Nanobody substitutions against a DUF493 domain-containing protein

The target is a DUF493 domain-containing protein from Thermodesulfobacteriota.

Target sequence: MEKIPMQNNSCKPKIDYPCVWQYTVIGMDRQAVRAAVLEHVGDVEISLSDSMVSSGGRYISMKLELTVYSDYQRLRLYEVLAGHPDIKVVL

Starting nanobody, numbered sequentially along the chain: EVQLVESGGGLVQPGGSLTLSCAASGFTVSLAVMAWYRQAPGKKRELVAFILEDGDTGYMDSVKGRFTISRDNAKNSVYLQMNSLRAEDTAVYYCAALYKATRRLSWGQGTLVTVSS

Computed backbone of the complex, before any changes:
Amino acid sequence: MEKIPMQNNSCKPKIDYPCVWQYTVIGMDRQAVRAAVLEHVGDVEISLSDSMVSSGGRYISMKLELTVYSDYQRLRLYEVLAGHPDIKVVL
Amino acid sequence: EVQLVESGGGLVQPGGSLTLSCAASGFTVSLAVMAWYRQAPGKKRELVAFILEDGDTGYMDSVKGRFTISRDNAKNSVYLQMNSLRAEDTAVYYCAALYKATRRLSWGQGTLVTVSS
């Protein structure tokens, strides 16, 4: 299952690489979410910052930005983060 | 087939209000993470607000206290109430849905909000 960045009335089938890609990573434990992200980005230059706290206080989000160079890199990173036990949702 | 249809955009003066609507079909909104994004000309798309399956919400700092995301399960719809609008809120607003069983993000066509005096 692949994440498609945007799909509206105008189909956009390709992303022009390289580009800066943004993920929103949501989980319950800030340090665990941060650790999960850092584990899977290696030495790549990234921006990782706090974003939102949910209204019930149970979830936090972090904004991850990095330059991606291919569909494979972008989708693989999505899949490993979305499947991580400390990560609730990747947007 | 998943579809999201936004409506409610328009031209409004600073300090004004708008309600954006997102009608969903092909899935149940309460079983998905629903979100509003926006993209201003020449800017990156940014997450404005989200609502999780359990009803927890989140907002970007610049809209917190002014915007409210809500969900009407009977109408299978999601809303963004935007109050105290500012020029920097001018953007195309997109409804987005992540239904976890498919792991597939779906987007609406966008609705333009222009805040200008």

All structures and effects described here come from computation, and none has been measured in the laboratory.

Q: Binder Tyr99, in CDR3, makes no lasting contact with the target. What does Y99I do?

A: Predicted binding is essentially unchanged. Ile99 finds no steady partner either, which probably explains the result. The starting nanobody remains the reference, the best design so far, on which the next is built and against which it is judged.

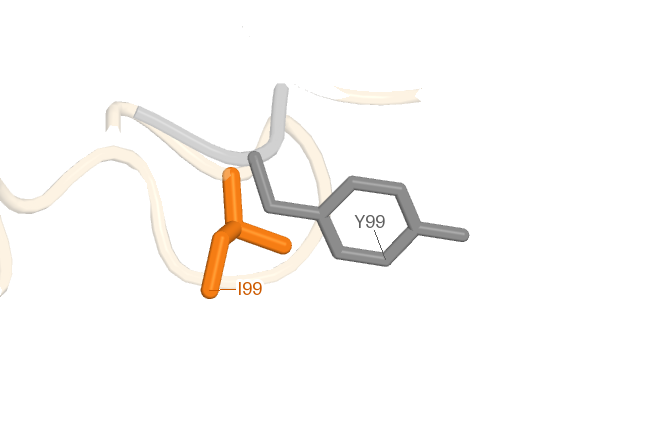
Y99I, with the old side chain gray and the new one orange; target residues, blue in close-ups, are too distant to appear here. In every panel, a dashed line is a polar contact in that particular model; the text goes by what most predictions agree on, which may be fewer bonds.

Q: Gly58, in the binder's CDR2, only grazes target Met52 and Val53. How does G58A fare?

A: Predicted binding is greatly improved, and this design becomes the reference. Ala58 rests against target Met52 and Ser54, where a strand runs into a loop. The added methyl group likely fills a small gap and may also steady the backbone. Farther away, binder Lys100 no longer sits close to the like charge of target Lys88.

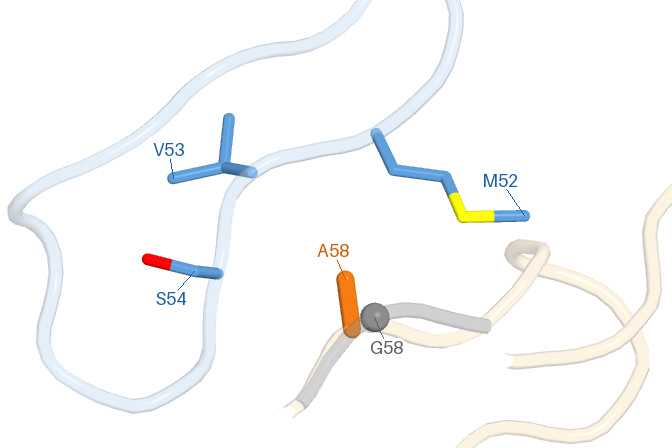
G58A beside target Met52, Val53 and Ser54.

Q: Binder Leu52, also in CDR2, leans on Tyr59 in a target loop. What follows from L52M?

A: The substitution is predicted to improve binding and is carried forward. The methionine keeps target Tyr59 and also reaches target Ile26, while binder Asp54 gains a hydrogen bond to that tyrosine. A flexible, unbranched chain may fit this hydrophobic patch more easily.

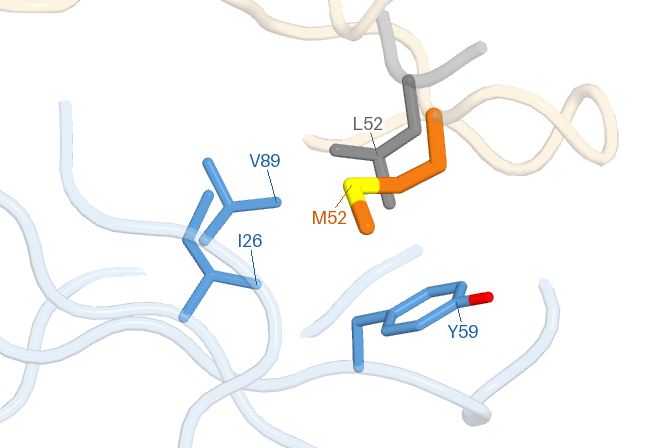
L52M with target Ile26, Tyr59 and Val89.

Q: In the binder, CDR2's Glu53 has no steady partner, while in CDR3 Leu98 touches target Val89 and Leu91, and Leu105 touches the same Leu91. What is the effect of E53D+L98Y+L105A?

A: Predicted binding is improved, and all three substitutions enter the reference. Tyr98 lies along Val89, Val90 and Leu91 of the target's last strand, Ala105 makes only light contact, and Asp53 stays unengaged. In the binder's framework, Tyr37 and Arg45 gain hydrogen bonds to target Thr24 and Gln22, respectively. A broad ring plausibly covers the hydrophobic strand better, but this design alone cannot assign the credit.

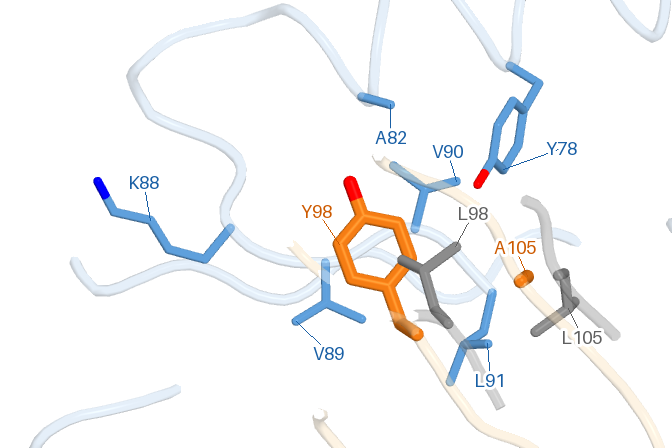
L98Y and L105A near target Tyr78, Val89, Val90 and Leu91.

Q: Binder Ala58 sits against target Met52 and Ser54. What happens with A58V?

A: Predicted binding is sharply reduced, so alanine stays. Val58 meets the same residues, but binder Phe50 loses its contact with target Met52. The branched side chain is probably too bulky for the gap and disturbs its neighbours.

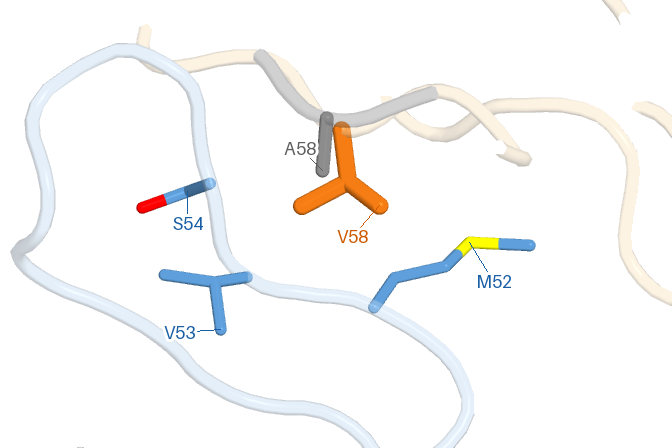
A58V next to target Met52, Val53 and Ser54.

Q: Binder Tyr98 spans target Val89, Val90 and Leu91. How does Y98L compare?

A: It is predicted to impair binding strongly, and the reference keeps tyrosine. Leu98 holds target Val89 and Leu91 but misses Val90, the nanobody shifts on the target, and the backbone hydrogen bond between binder Arg45 and target Gln22 disappears. This single substitution suggests that the ring helps to seat the whole binder.

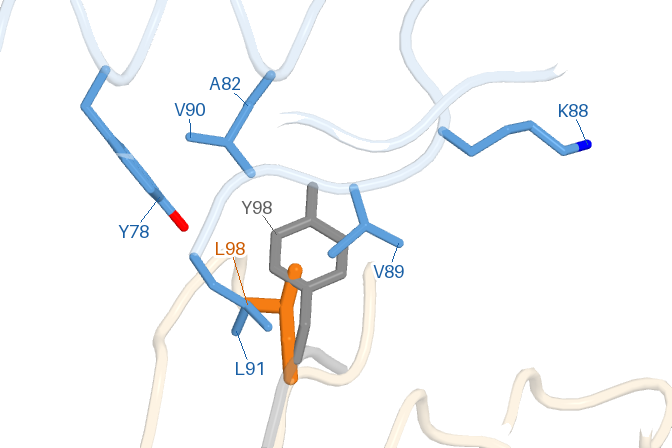
Y98L with the target strand from Lys88 to Leu91.

Q: Binder Ala35, in CDR1, brushes target Leu91; binder Tyr59, in CDR2, skims target Met52 and Ser55; and binder Tyr98 covers target Val89 to Leu91. What does A35V+Y59V+Y98F do?

A: Predicted binding is reduced, and the design is set aside. Val35 presses on target Leu91, Val59 stays peripheral, and Phe98 retains only Leu91. Binder Tyr37 loses its hold on target Thr24 and Leu91. Crowding around that leucine is a possible cause, though the substitutions are not separated here.

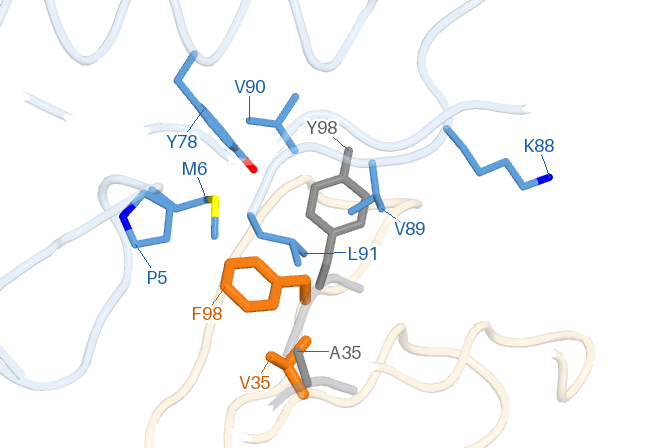
Y98F and A35V around target Val89, Val90 and Leu91.

Q: Binder Ala58 contacts target Met52 and Ser54. In CDR3, Ala97 lightly touches target Leu91, and Ala105 grazes target Tyr78, Val90 and Leu91. What comes of A58M+A97V+A105V?

A: The combination is predicted to impair binding severely and is dropped. Met58 extends to target Ile26, Tyr59 and Ile60 as well, Val97 has no stable contact, and Val105 meets target Leu91. The binder shifts, separating its Phe50 from target Met52 and its Tyr98 from target Leu91. Excess bulk at position 58 would agree with A58V, although the valines may contribute.

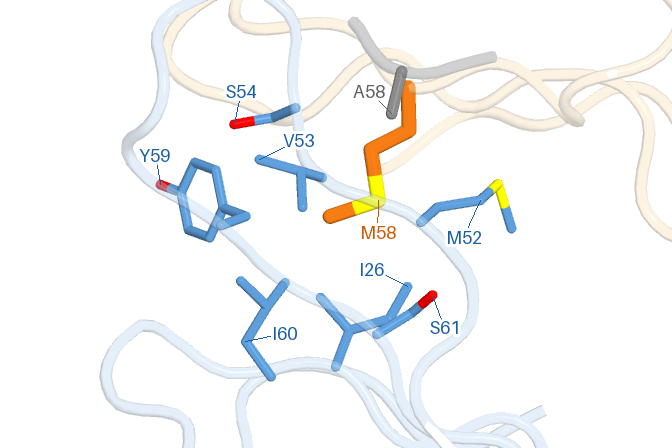
A58M among target Ile26, Met52, Ser54, Tyr59 and Ile60.

Q: Binder Ala35 just reaches target Leu91, CDR2's Phe50 lies against target Ile26, Met52 and Tyr59, and binder Tyr98 lines target Val89 to Leu91. How does A35W+F50L+Y98L perform?

A: Predicted binding is reduced, leaving the reference in place. Trp35 contacts target Leu91, but Leu50 makes only glancing contacts, Leu98 misses target Val90, and the binder moves. Losing the rings at 50 and 98 may be responsible. The drop is smaller than with Y98L alone, so the other substitutions may partly compensate.

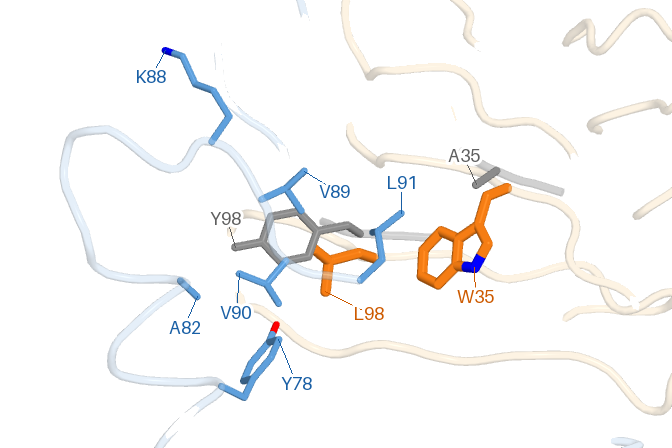
Y98L and A35W facing target Val89, Val90 and Leu91.

Q: Ser106, in the binder's CDR3, has no consistent target contact. What is the result of S106L?

A: Predicted binding is about the same, and serine is kept. Leu106 only brushes target Gln7 and Asn9, polar residues that probably offer a leucine little.

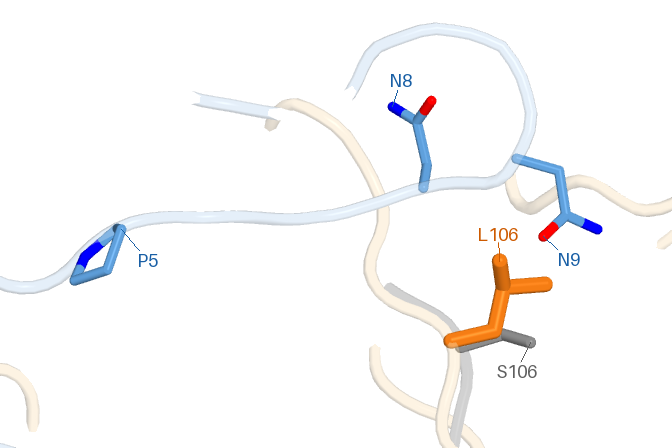
S106L near target Pro5, Asn8 and Asn9.

Q: Asp56, in the binder's CDR2, hydrogen-bonds to target Ser54 and the backbone of Ser55 and Gly56, and forms a salt bridge with target Arg58. In CDR3, Ala96 touches target Leu91, while Arg103 has a backbone hydrogen bond to target Tyr78 and rests on Ala82. What does D56H+A96L+R103W do?

A: Predicted binding is greatly reduced, and none of these is kept. His56 still lies against the target loop, but without the hydrogen bonds or salt bridge. Leu96 keeps target Leu91, which binder Tyr37 and Trp107 now lose. Trp103 preserves the backbone bond and touches target Gly83. Both the lost polar network and crowding at Leu91 are plausible causes.

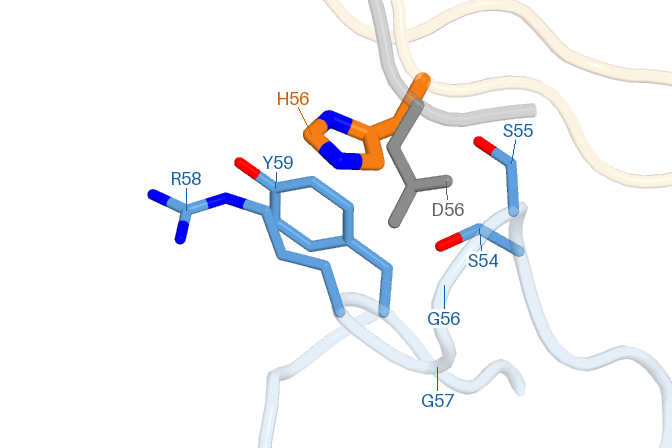
D56H against the target loop from Ser54 to Tyr59.

Q: Binder Ser106 lacks a steady partner in the reference. What about S106T?

A: Predicted binding is effectively unchanged, as is the reference. Thr106 just reaches target Gln7. Taken with S106L, this suggests a tolerant position at the rim of the interface.

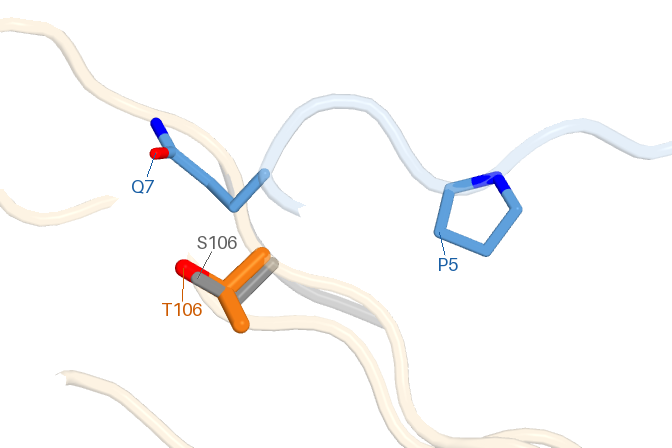
S106T with target Pro5 and Gln7.

Q: Binder Tyr59 makes faint contact with target Met52 and Ser55. How does Y59R fare?

A: The substitution leaves predicted binding much as it was and is not adopted. Arg59 skims target Met52, and binder Thr57 loses a hydrogen bond to target Ser55. Neither side chain at 59 seems engaged enough to matter much.

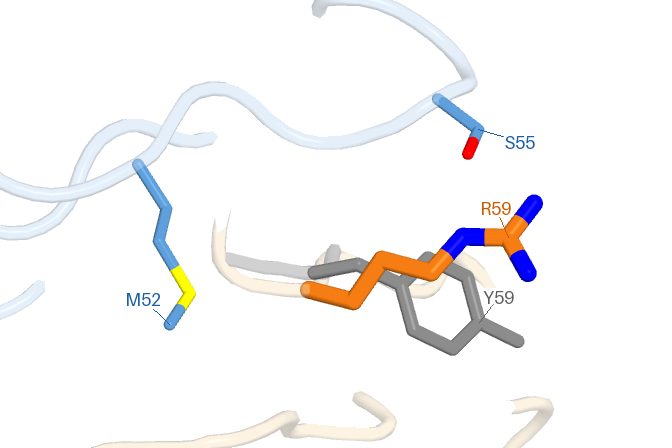
Y59R beside target Met52 and Ser55.

Q: Lys100, in the binder's CDR3, grazes target Lys88. What is the effect of K100L?

A: Predicted binding shows no clear change, so lysine stays. Leu100 settles against target Lys88, which also forms a salt bridge with binder Asp53, while binder Met52 trades target Val89 for Ile26 and Lys88. The contacts do not explain why these apparent gains bring no benefit.

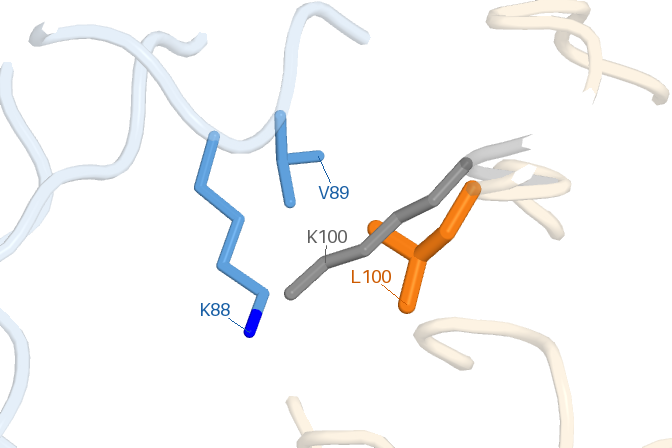
K100L with target Lys88 and Val89.

Q: Binder Tyr98 rests along target Val89, Val90 and Leu91. What does Y98F do by itself?

A: Predicted binding is practically unchanged, and the reference retains tyrosine. Phe98 covers the same residues and adds target Ala82. Set beside Y98L, this implies that the ring matters and the hydroxyl is dispensable. It also suggests that Y98F alone does not account for the loss with A35V+Y59V+Y98F.

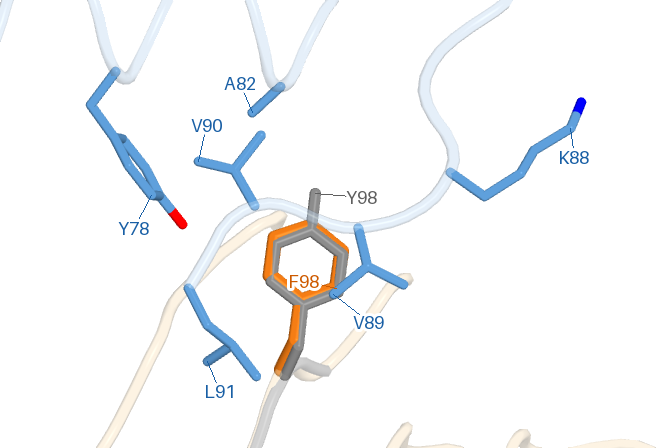
Y98F alongside target Ala82, Val89, Val90 and Leu91.

Q: Binder Arg103 meets a target helix, touching Ala82 and making a backbone hydrogen bond to Tyr78. What follows from R103S?

A: Predicted binding stays level, and arginine remains. Ser103 gives up target Ala82 but keeps the backbone bond, which apparently does not need a particular side chain.

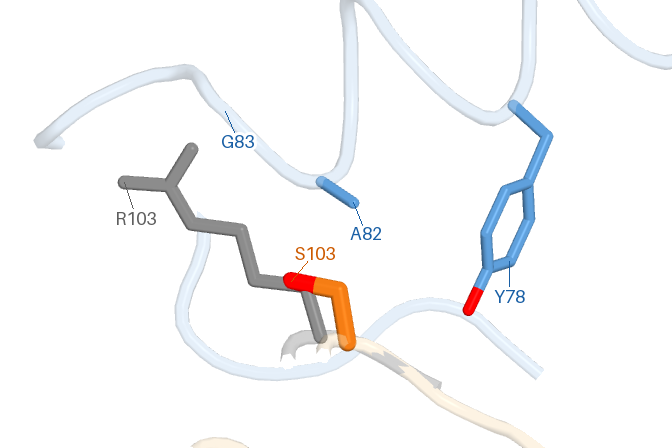
R103S by target Tyr78, Ala82 and Gly83.

Q: Binder Met52 touches target Tyr59 and Val89, CDR2's Asp54 pairs with target Arg58 and hydrogen-bonds to target Tyr59, and binder Ala96 contacts target Leu91. How does M52F+D54V+A96V compare?

A: This design is predicted to impair binding markedly and is discarded. Phe52 adds target Ile26, but Val54 loses the salt bridge and hydrogen bond, and Val96 hardly meets target Leu91. Binder Asp56 and Thr57 also lose hydrogen bonds to the target loop. A weakened polar network is a likely cause, though D54V is not tested alone.

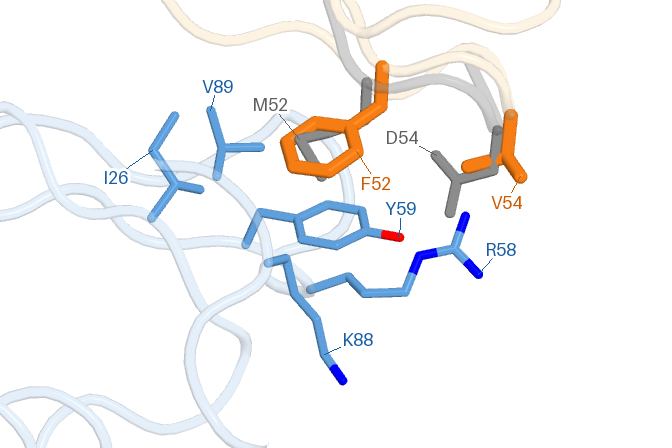
M52F and D54V with target Ile26, Arg58, Tyr59 and Val89.

Q: Binder Met52 lies against target Tyr59 and Val89, binder Asp56 bonds to the target loop from Ser54 to Arg58, and binder Tyr98 covers target Val89 to Leu91. What happens with M52L+D56S+Y98M?

A: Predicted binding is strongly reduced, and the reference stands. Leu52 touches target Tyr59 and Lys88, Ser56 only skims the loop, and Met98 keeps the tyrosine's partners. Binder Asp54 also lets go of target Tyr59. The missing carboxylate at 56, the missing ring at 98 and the return to leucine at 52 may each play a part.

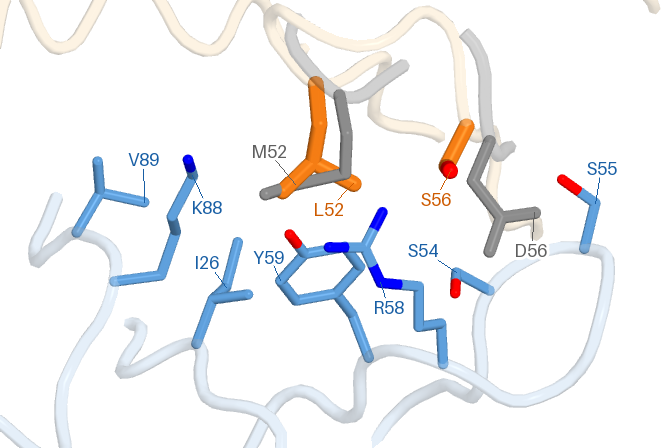
D56S and M52L near target Ser54, Ser55, Arg58, Tyr59 and Lys88.

Q: Arg104, in the binder's CDR3, lightly touches target Tyr78. What does R104Q do?

A: Predicted binding is essentially unchanged, and the substitution is not kept. Gln104 makes the same slight contact, so the positive charge here probably contributes little.

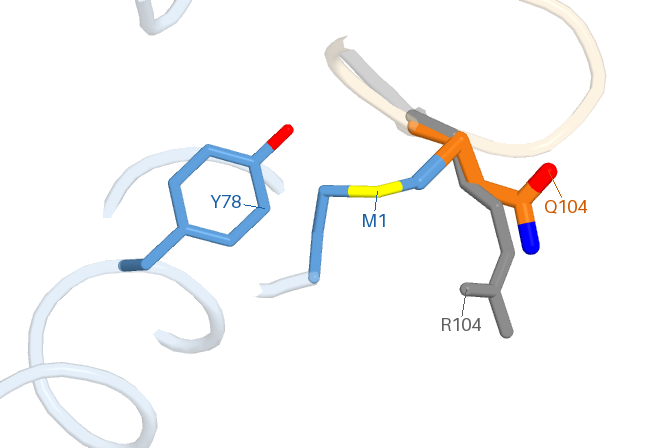
R104Q with target Met1 and Tyr78.

The best design overall carries L52M+E53D+G58A+L98Y+L105A, and its predicted binding is greatly improved over the start, with a confidently modelled interface.

Final sequence: EVQLVESGGGLVQPGGSLTLSCAASGFTVSLAVMAWYRQAPGKKRELVAFIMDDGDTAYMDSVKGRFTISRDNAKNSVYLQMNSLRAEDTAVYYCAAYYKATRRASWGQGTLVTVSS

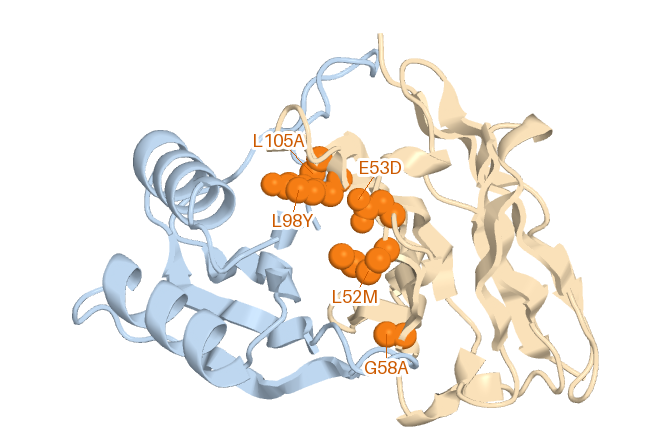
The whole final complex, with the target pale blue, the binder pale orange and the side chains that differ from the start as orange spheres.

The predictions favor a binder that holds both the target's hydrophobic strands and its loop from Ser54 to Tyr59. Over target Val89 to Leu91, they favor an aromatic ring at binder position 98, either tyrosine or phenylalanine, with binder Tyr37, Ala96 and Trp107 gathered around Leu91. In CDR2, they favor alanine at 58, where glycine seems too small and valine too large, and methionine over leucine at 52. They also support keeping binder Phe50 on the hydrophobic surface and the acidic Asp54 and Asp56 facing target Arg58, although that evidence comes from combined substitutions. Binder Thr57 and the framework's Tyr37, Lys44 and Arg45 supply further polar contacts.

Binder positions 59, 99, 100, 103, 104 and 106 tolerate the single substitutions tried, without predicted gain. The changes to avoid, on these predictions, are extra bulk at 58, loss of the ring at 98 and, less certainly, removal of the aspartates at 54 and 56 or crowding around target Leu91.